**The target, DUF4251 domain-containing protein from Christiangramia aestuarii:** MYRSRFQNFIFKYIFFLSGLLLLNSCGGSKNNMEQEDFNELSQLVESGKFEIENTWAIPLGGGNINLIGNPNSIEIMGDSVEVYLPYFGVRQSGGSYDGEAGIKLKDKIRNLKVDEDPTKGKIDFKFETSQNTENLNFIISLYSNNKARTQVISSQRTSISYDGIISKLEKN

**The starting binder, a nanobody:** QVQLVETGGGLVQPGGSLRLSCTASGFNFQFYIMTWYRQAPGKQRELVAVITPLFGRTNYTDSVRGRFTISRDNTKNMVYLQMNSLKPEDTAVYYCNVEETSSWGQGTQVTVSS

In silico complex, binder last:
Amino acid sequence: MYRSRFQNFIFKYIFFLSGLLLLNSCGGSKNNMEQEDFNELSQLVESGKFEIENTWAIPLGGGNINLIGNPNSIEIMGDSVEVYLPYFGVRQSGGSYDGEAGIKLKDKIRNLKVDEDPTKGKIDFKFETSQNTENLNFIISLYSNNKARTQVISSQRTSISYDGIISKLEKN
Amino acid sequence: QVQLVETGGGLVQPGGSLRLSCTASGFNFQFYIMTWYRQAPGKQRELVAVITPLFGRTNYTDSVRGRFTISRDNTKNMVYLQMNSLKPEDTAVYYCNVEETSSWGQGTQVTVSS
């Protein structure tokens, strides 16, 4: 079951990926390298199986906080998202009686909006999710150099941004 | 559970056109690659066209490229196959599918005959 279905899935994606690369073959050698990086990013996002690990937290009101050595992630798998992010900021309403201060959730993605801008080498990946009674809007900007800027807008806490790197999700 | 219902097949003369529709349910349609397959009598099911969920990128098997167009409507959970310039060798039962699941619909018969 798994091996046969996995091989068929890979074959179809490889067949599709070859076609995608040909679509971006017009241009000079420098543009081809930038187009190839964007094509790889686009294929990664289209796969629906990726993660973002952040190296900086950027709270509203100032001060970047270095996250190196602090495990954190935003994992996308199909219509599902798993988030583990440290939070720095102010809670304006509500509260968790369980005392969890960060953003930790497993949820379904709602209201997904994805927009490509190949001329800027940018993909916008926006969705809604929730943690208990807290509603969260994720606004993720992805770039051809695999940098990611994530803004999290909360119904209960001041917004926060993160700078990080998108990569393939190896989790199975 | 995944359910796929194909419609729009029929009998058509060579050079004619048909538009196939596939209604999908039981999964979050907007996140998945959708495909069209076909199976002629006595032959293996073969891939015809594919469309990606987010950016709507398409590809086709060589024998239909330029004649068939796959499209999707994520608000209606539908995928379409516009078939133009039909040939007798396009005669088959046509199926849609989602990311190679084992769930198949009944298909829709396309017959191209002079």
């Amino acid at each position: 079951m798994y091996r046969s279905r996995f091989q068929n899935f890979i074959f179809k994606y490889i067949f599709f990926l070859s076609g995608l690369l040909l679509l971006n073959s017009c241009g000079g050698s420098k543009n081809n390298m930038e187009q190839e990086d964007f094509n790889e990013l686009s294929q990664l996002v289209e796969s629906g199986k990726f993660e973002i690990e952040n190296t900086w937290a950027i709270p509203l009101g100032g001060g970047n906080i270095n996250l190196i050595g602090n495990p954190n992630s935003i994992e996308i798998m199909g219509d599902s998202v798993e988030v583990y992010l440290p939070y720095f900021g102010v809670r304006q309403s509500g509260g968790s009686y369980d005392g969890e201060a960060g953003i930790k959730l497993k949820d379904k993605i709602r209201n997904l909006k994805v927009d490509e801008d190949p001329t800027k080498g940018k993909i916008d990946f926006k969705f809604e999710t929730s943690q208990n009674t807290e509603n969260l809007n994720f606004i993720i900007s992805l770039y051809s150099n695999n940098k990611a800027r994530t803004q999290v807008i909360s119904s209960q806490r001041t917004s926060i941004s993160y700078d990080g790197i998108i990569s393939k999700l190896e989790k199975n | 559970q995944v359910q796929l219902v194909e419609t729009g097949g029929g009998l058509v003369q060579p050079g004619g056109s048909l538009r196939l529709s596939c209604t999908a349910s039981g999964f979050n349609f907007q996140f998945y690659i959708m495909t069209w397959y076909r199976q002629a009598p006595g032959k293996q099911r073969e891939l015809v066209a594919v469309i990606t969920p987010l950016f709507g990128r398409t590809n086709y098997t060589d024998s239909v490229r330029g004649r068939f167009t796959i499209s999707r409507d994520n608000t209606k959970n539908m995928v379409y196959l516009q078939m133009n310039s039909l040939k007798p060798e396009d005669t088959a039962v046509y199926y849609c599918n989602v990311e190679e699941t084992s769930s198949w619909g009944q298909g829709t018969q396309v017959t191209v005959s002079s």

The target's family name marks a domain of unknown function, and the sequence shown may be only one domain of the protein. Residues in both chains are numbered sequentially along the sequences above, so the nanobody numbers follow no antibody scheme.

The site mixes greasy and charged surface. Helical residues F38, N39, S42, Q43, V45, E46 and S47 lie beside strand residues M77, V114, D115, E116, I123 and F125, with G78, D79, I109 and L112 in loops. In the starting model, the binder's F31, in CDR1, sits against the target's G78, D79, I109 and L112. CDR2 does most of the remaining work: T52, L54 and F55 all contact E46, F55 also reaches V45, V114 and I123, and R57 pairs with E116. In CDR3, E99 and E100 rest against F9.

All structures and binding outcomes here are calculated; none was measured in a laboratory. Each mutant is compared with the best design so far, and its swaps are carried forward only if it becomes the new best.

## Mutant 1: N59V + E99F

Bearing the N59V + E99F substitutions, the binder is predicted to bind the target less strongly, so the starting design remains the best so far. N59, at the end of CDR2, only grazes the target's F15 and F16, while E99 in CDR3 lies against F9. The mutant has no placement reliable enough to show new contacts. Phenylalanine might seem a natural partner for F9, but the contacts don't explain the loss, and the two swaps can't be separated.

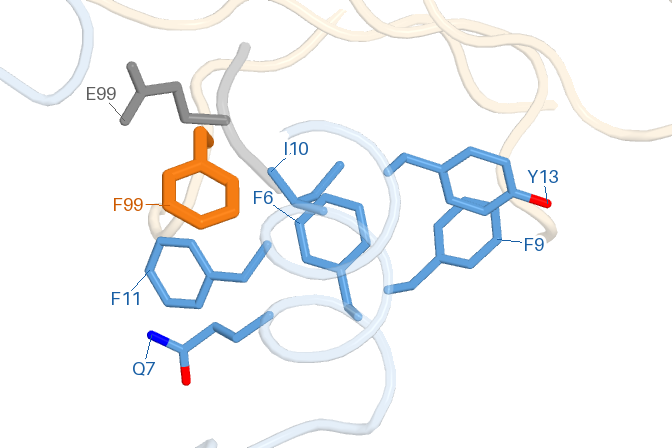
Close-up of E99F, with the old side chain in gray, the new one in orange and target residues, including F6, F9 and Y13, in blue. The close-ups each come from a single predicted structure, whose polar contacts are dashed; the text follows the consensus of the predictions, so the two can differ.

## Mutant 2: R57Q + E100S

Variant R57Q + E100S, judged against the target, shows a large predicted loss in affinity, and the best design so far stands. R57 in CDR2 lies along F16 and L20, hydrogen-bonds to S42 and forms a salt bridge with E116. E100 in CDR3 touches F9. No trustworthy pose shows what replaces these contacts. Glutamine is polar but uncharged, so it can't keep the salt bridge; that may contribute, but E100S changed at the same time.

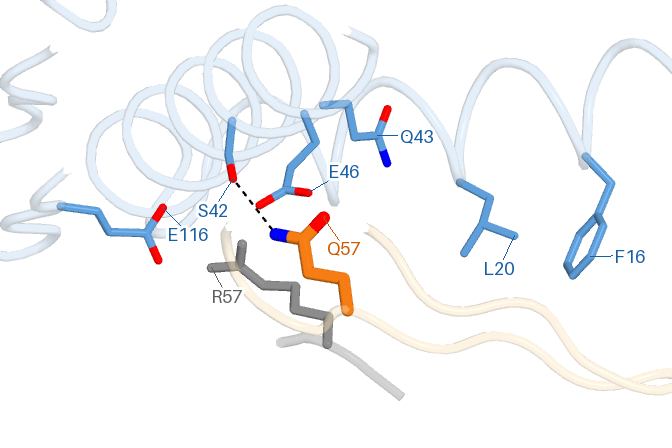
Close-up of R57Q, with target residues including F16, L20, S42, E46 and E116.

## Mutant 3: F55Y + N59W

After F55Y + N59W, predicted binding to the target is, tentatively, much reduced, and the mutant is set aside. F55 sits at the heart of CDR2's contact, against S42, V45, E46, V114, E116 and I123, and its backbone hydrogen-bonds to E46. N59 merely brushes F15 and F16. The mutant's pose can't be trusted. Tyrosine keeps the ring but adds a polar hydroxyl, while tryptophan is far bulkier than asparagine; either change could disturb the fit.

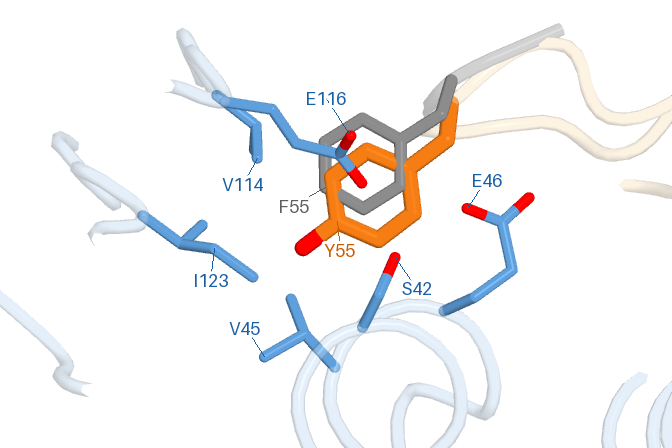
Close-up of F55Y, with target residues S42, V45, E46, V114, E116 and I123.

## Mutant 4: L54P + F55R + S102F

Bearing the L54P + F55R + S102F substitutions, the binder is predicted to bind the target far less strongly, and the best design so far is unchanged. L54 touches V45 and E46 and makes a backbone hydrogen bond to E46. F55 covers the neighboring patch, while S102 in CDR3 has only a slight contact with R5. No dependable pose emerges. One plausible factor is F55R, which puts a charge where an aromatic ring had met V45, V114 and I123, but the other two swaps may matter as well.

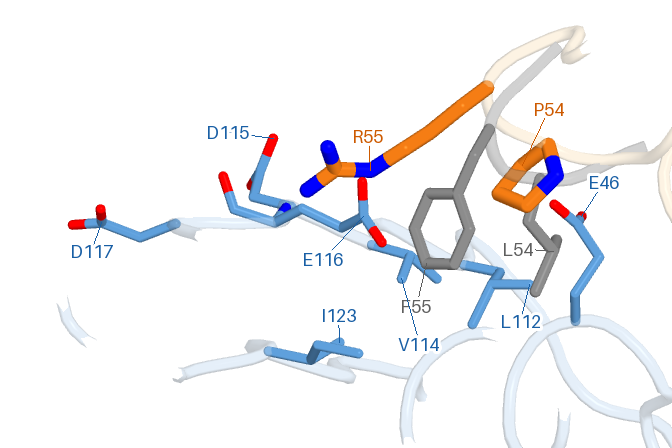
Close-up of F55R and L54P, with the variant laid onto the earlier design's pose and target residues including E46, L112, V114, E116 and I123.

## Mutant 5: R57V + N59V

Variant R57V + N59V, judged against the target, shows a large predicted loss in affinity, so nothing is carried forward. R57 is still the residue that bonds to S42 and pairs with E116, and N59 still has only its faint contact with F15 and F16. The new pose is too uncertain to read. Valine's side chain can neither hydrogen-bond nor carry a charge, so lost polar contacts at position 57 are a possible cause, though not an isolated one.

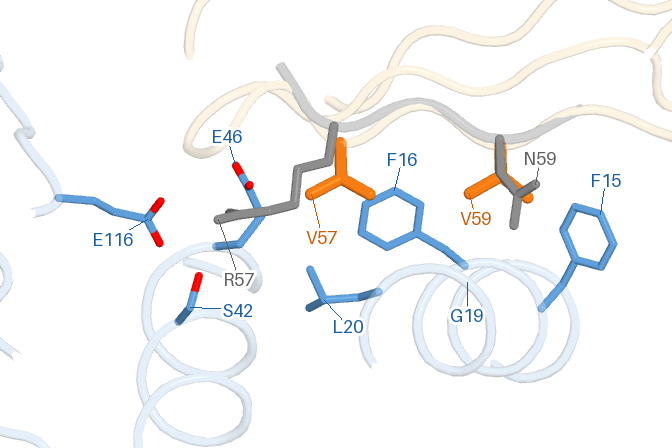
Close-up of R57V and N59V, with the variant laid onto the earlier design's pose and target residues including F16, L20, S42, E46 and E116.

## Mutant 6: E99A

After E99A, predicted binding to the target is, tentatively, about unchanged, and the best design so far keeps its place. This swap is made alone. E99 lies against F9, and A99 still does. The modelled pose shifts, bringing the binder's T35 and Y37 to Y13 and its L47 to F16. The simplest inference is that E99's negative charge adds little beside a greasy residue such as F9.

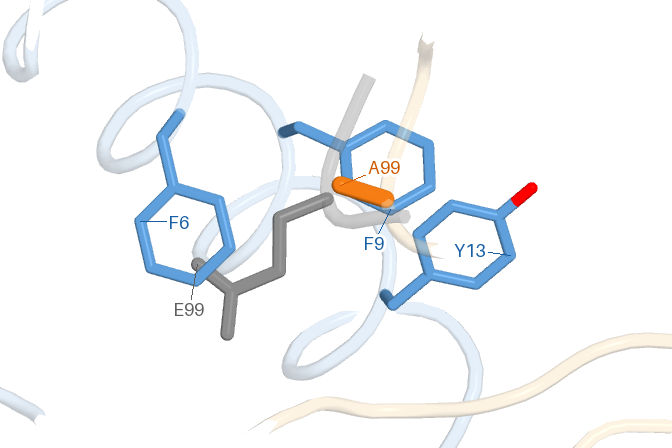
Close-up of E99A, with target residues F6, F9 and Y13.

## Mutant 7: T35G + L54Y

Bearing the T35G + L54Y substitutions, the binder is predicted to bind the target far more strongly, and it becomes the best design so far. T35, at the end of CDR1, has no steady target contact before or after the swap. L54 touches V45 and E46; Y54 keeps both, along with the backbone hydrogen bond to E46, and adds L112, V114 and F125. The pose also shifts, and Y32 now meets G78 and hydrogen-bonds to D79, while F55 loses V45. Tyrosine's larger aromatic side chain probably helps by covering more greasy surface, but T35G may share the credit.

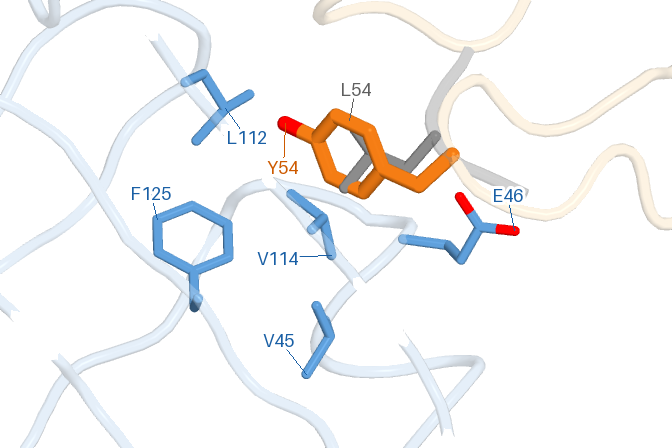
Close-up of L54Y, with target residues V45, E46, L112, V114 and F125.

## Mutant 8: R57H

Variant R57H, judged against the target, shows about the same predicted affinity, so R57 stays. In the new best design, R57 hydrogen-bonds to S42 and forms salt bridges with E46 and E116. H57 has only a marginal contact with E46, and the pose shifts. The listed contacts would suggest a loss, so they don't explain this result. Perhaps those salt bridges contribute less than their number implies.

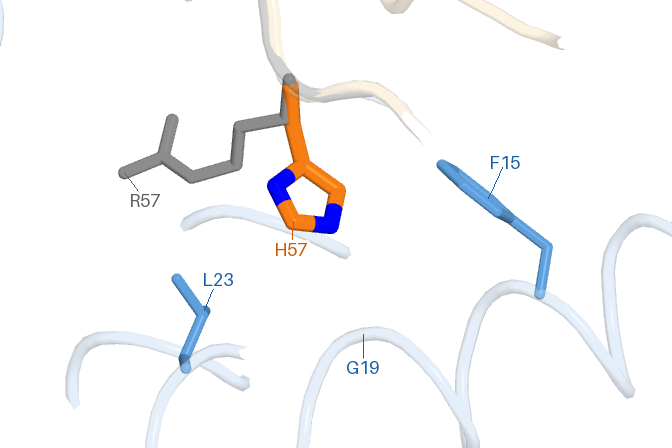
Close-up of R57H, with the old binder laid onto the new pose and target residues F15, G19 and L23.

## Mutant 9: Y54L + E99Q + T101D

After Y54L + E99Q + T101D, predicted binding to the target is, tentatively, much reduced, and the best design so far remains. L54 keeps V45, E46 and the backbone hydrogen bond, but gives up L112, V114 and F125. Q99 gains F6 and F9 where E99 had only skimmed S47, and position 101 has no steady contact either way. Elsewhere, N28 loses D79 and Y32 loses G78, although F55 gains S42 and V45. Losing tyrosine's broad contact is a reasonable suspect, but three swaps changed together.

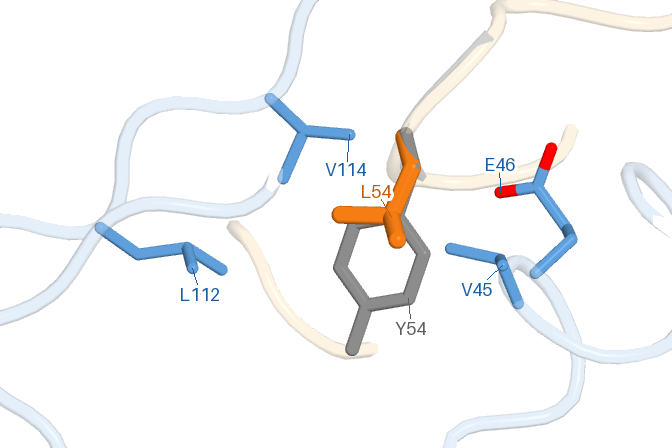
Close-up of Y54L, with the old binder laid onto the new pose and target residues V45, E46, L112 and V114.

## Mutant 10: N28R + Y32R + R57W

Bearing the N28R + Y32R + R57W substitutions, the binder is predicted to bind the target far less strongly, and none of the swaps is kept. N28 and Y32, both in CDR1, hydrogen-bond to D79, and Y32 also touches G78. R57 contributes its bonds to S42, E46 and E116. The mutant yields no reliable pose. Arginine could in principle attract the negative D79, so charge alone doesn't account for the loss, and the three swaps can't be told apart.

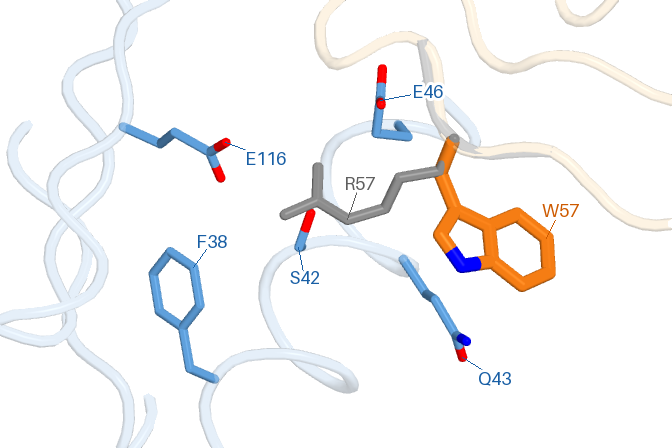
Close-up of R57W, with the variant laid onto the earlier design's pose and target residues F38, S42, Q43, E46 and E116.

## Mutant 11: F31L

Variant F31L, judged against the target, shows a large predicted loss in affinity, and F31 is retained. Here one swap stands alone. F31 rests against G78, D79, I109 and L112; L31 keeps only D79. Nearby, N28 loses its contacts with D79, and Y32 loses its hydrogen bond to D79's backbone. Leucine is greasy too, so the likely shortfall is the size and flat ring of phenylalanine.

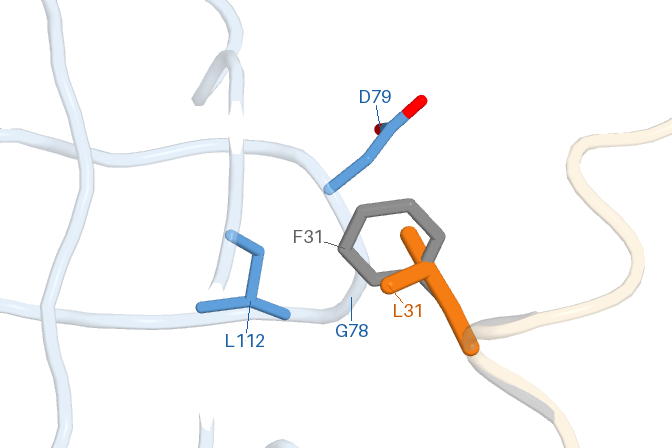
Close-up of F31L, with the old binder laid onto the new pose and target residues G78, D79 and L112.

## Mutant 12: F31R

After F31R, predicted binding to the target is, tentatively, much reduced, and the best design so far is again unchanged. The same F31 contacts are at stake, and this swap is also made alone. No pose is secure enough to show where R31 goes. A charged side chain is probably a poor substitute for an aromatic ring beside I109 and L112, even with the negative D79 close by.

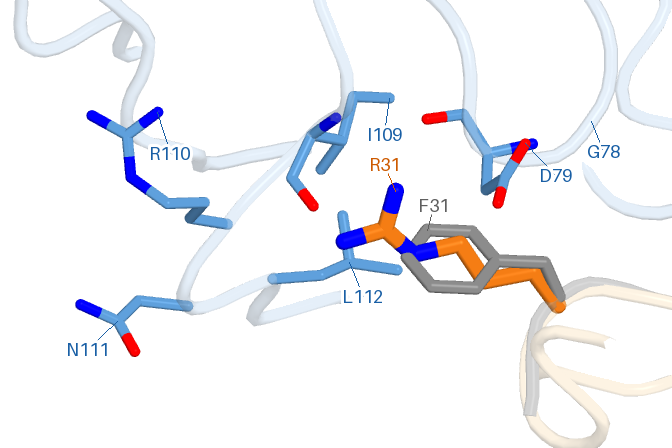
Close-up of F31R, with the variant laid onto the earlier design's pose and target residues including G78, D79, I109 and L112.

## Mutant 13: T52G

Bearing the T52G substitution, the binder is predicted to bind the target more strongly, and it becomes the best design so far. T52, early in CDR2, touches and hydrogen-bonds to E46. G52 instead makes a backbone hydrogen bond to Y13. F55 gains S42 and V45 but loses D115, while R57 trades its salt bridges with E46 and E116 for a backbone hydrogen bond to E46. Glycine's small size may let CDR2 settle more closely, a gain that outweighs the lost threonine contacts.

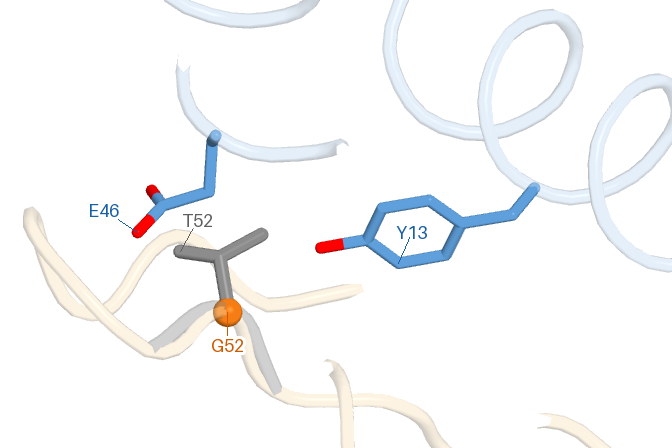
Close-up of T52G, with the old binder laid onto the new pose and target residues Y13 and E46.

## Mutant 14: I33P + E99Y + S102D

Variant I33P + E99Y + S102D, judged against the target, shows a predicted gain in affinity and becomes the best design so far. I33 in CDR1 touches Y13 and S47; P33 keeps only S47. E99 had rested against F6, F9 and I10, and S102 against Y2, but neither Y99 nor D102 has a steady target contact. The interface loses contacts while the prediction improves, so contacts don't explain the gain, and no single swap can claim it.

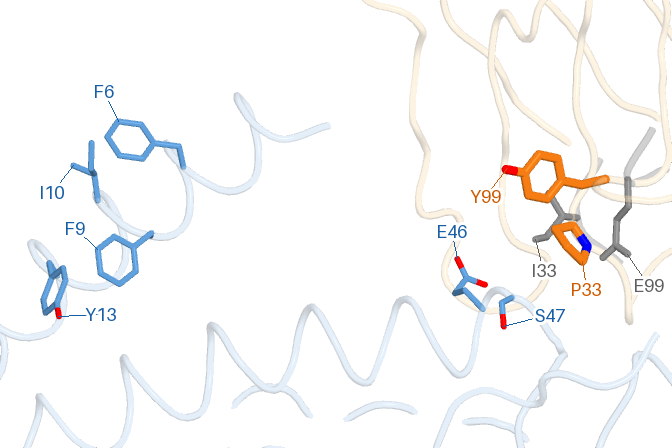
Close-up of I33P and E99Y, with target residues including F6, F9, I10, Y13 and S47.

## Mutant 15: G52T + T101S

After G52T + T101S, predicted binding to the target is, tentatively, much reduced, and G52 stays. T52 regains E46, with a hydrogen bond, and adds Y13 and L17; S101 only skims R5. Meanwhile the pose shifts: P33 leaves S47 for F9 and Y13, P53 loses E46, and F55 loses V45. Threonine's extra bulk may push CDR2 away from its better placement, though T101S could also play a part.

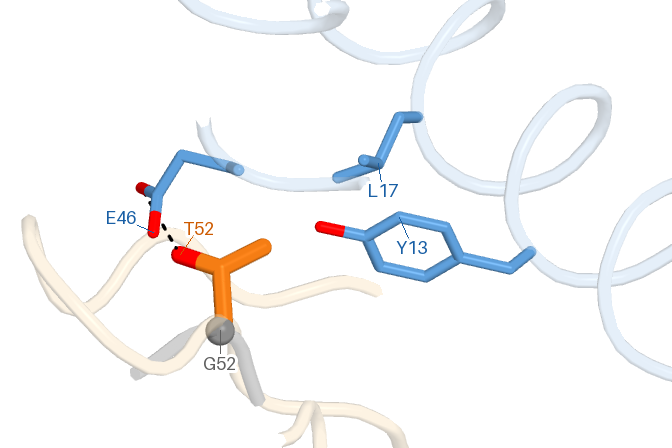
Close-up of G52T, with the old binder laid onto the new pose and target residues Y13, L17 and E46.

## Mutant 16: G52K + Y54V + R57L

Bearing the G52K + Y54V + R57L substitutions, the binder is predicted to bind the target far less strongly, and the best design so far holds. G52 hardly meets E46. Y54 spans V45, E46, L112, V114 and F125, while R57 now contacts N39, S42 and E46, with hydrogen bonds to all three. No pose can be relied on. Valine is much smaller than tyrosine and has no ring, so lost coverage at position 54 is one plausible cause among three changes.

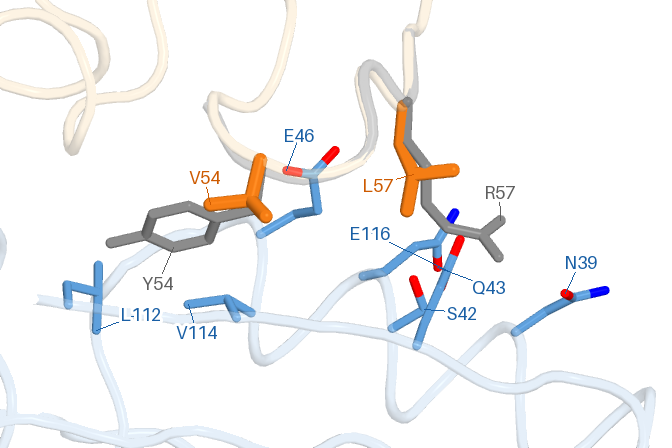
Close-up of Y54V and R57L, with the variant laid onto the earlier design's pose and target residues including N39, S42, E46, L112 and V114.

## Mutant 17: Y54L + R57S

Variant Y54L + R57S, judged against the target, shows a large predicted loss in affinity, and neither swap is adopted. L54 keeps V45, E46, V114 and the backbone hydrogen bond, but loses L112 and F125. S57 still bonds to E46 through both backbone and side chain, but no longer reaches N39 or S42. Both new side chains are smaller, so reduced reach is a sensible inference, with the blame unassigned between them.

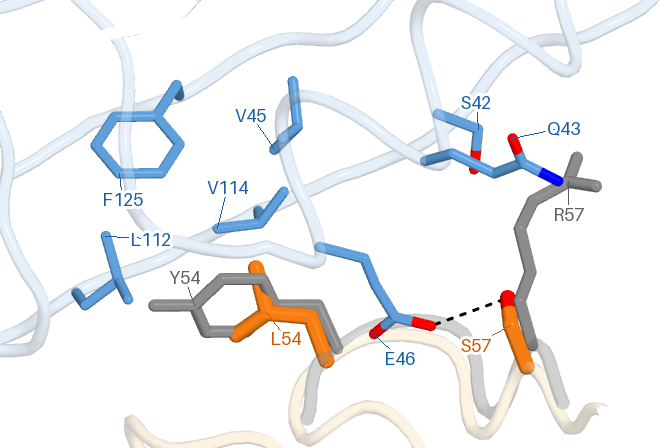
Close-up of Y54L and R57S, with target residues including S42, V45, E46, L112, V114 and F125.

## The best design overall

The overall best is the mutant that added I33P + E99Y + S102D, which also carries T35G, L54Y and T52G. It is predicted to bind far more strongly than the starting nanobody.

**The final binder:** QVQLVETGGGLVQPGGSLRLSCTASGFNFQFYPMGWYRQAPGKQRELVAVIGPYFGRTNYTDSVRGRFTISRDNTKNMVYLQMNSLKPEDTAVYYCNVYETDSWGQGTQVTVSS

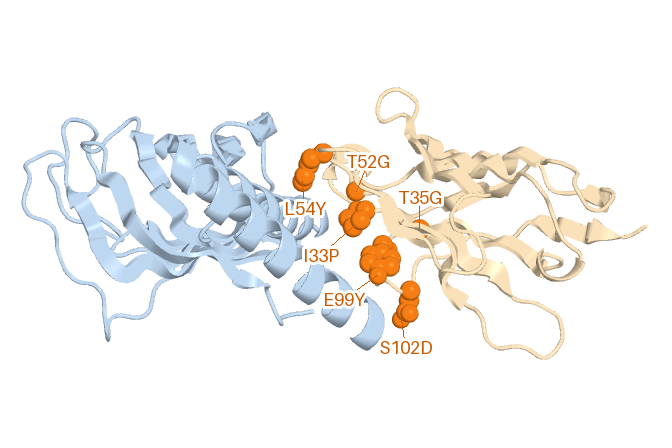
The whole final complex, with the target in pale blue, the binder in pale orange and the side chains that differ from the start as orange spheres.

## What this target wants from a binder

The predictions favor a binder that covers the greasy patches with aromatic rings and meets the polar rim with hydrogen bonds. The clearest lesson is at position 31: phenylalanine suits the pocket formed by G78, D79, I109 and L112, and both leucine and arginine, each tested alone, are predicted to be much worse.

Position 54 favors tyrosine, which reaches V45, L112, V114 and F125 while its backbone bonds to E46. Leucine or valine there always accompanies a large predicted loss, though never as the only swap. Phenylalanine at 55 looks worth keeping beside V45, V114 and I123; tyrosine and arginine both coincided with losses, again in company. N28 and Y32 supply polar contacts to D79, and replacing both with arginine is not favored, though R57W was part of that mutant.

Position 52 favors glycine. Its arrival alone brought a predicted gain, and threonine or lysine later came with losses in combined mutants. Position 57 is less settled. Arginine is the safe choice for reaching N39, S42 and E46, but histidine, tested alone in an earlier background, made little difference. The losses with glutamine, valine, tryptophan, leucine and serine all came alongside other swaps.

CDR3 offers no firm rule. The glutamate at 99 appears dispensable, since alanine alone changed little, and the benefit of tyrosine there can't be separated from I33P and S102D. Above all, the predictions advise against counting contacts: T52G and the mutant after it both improved while giving some up. What they favor is protecting the aromatic core and keeping CDR2 slim at position 52.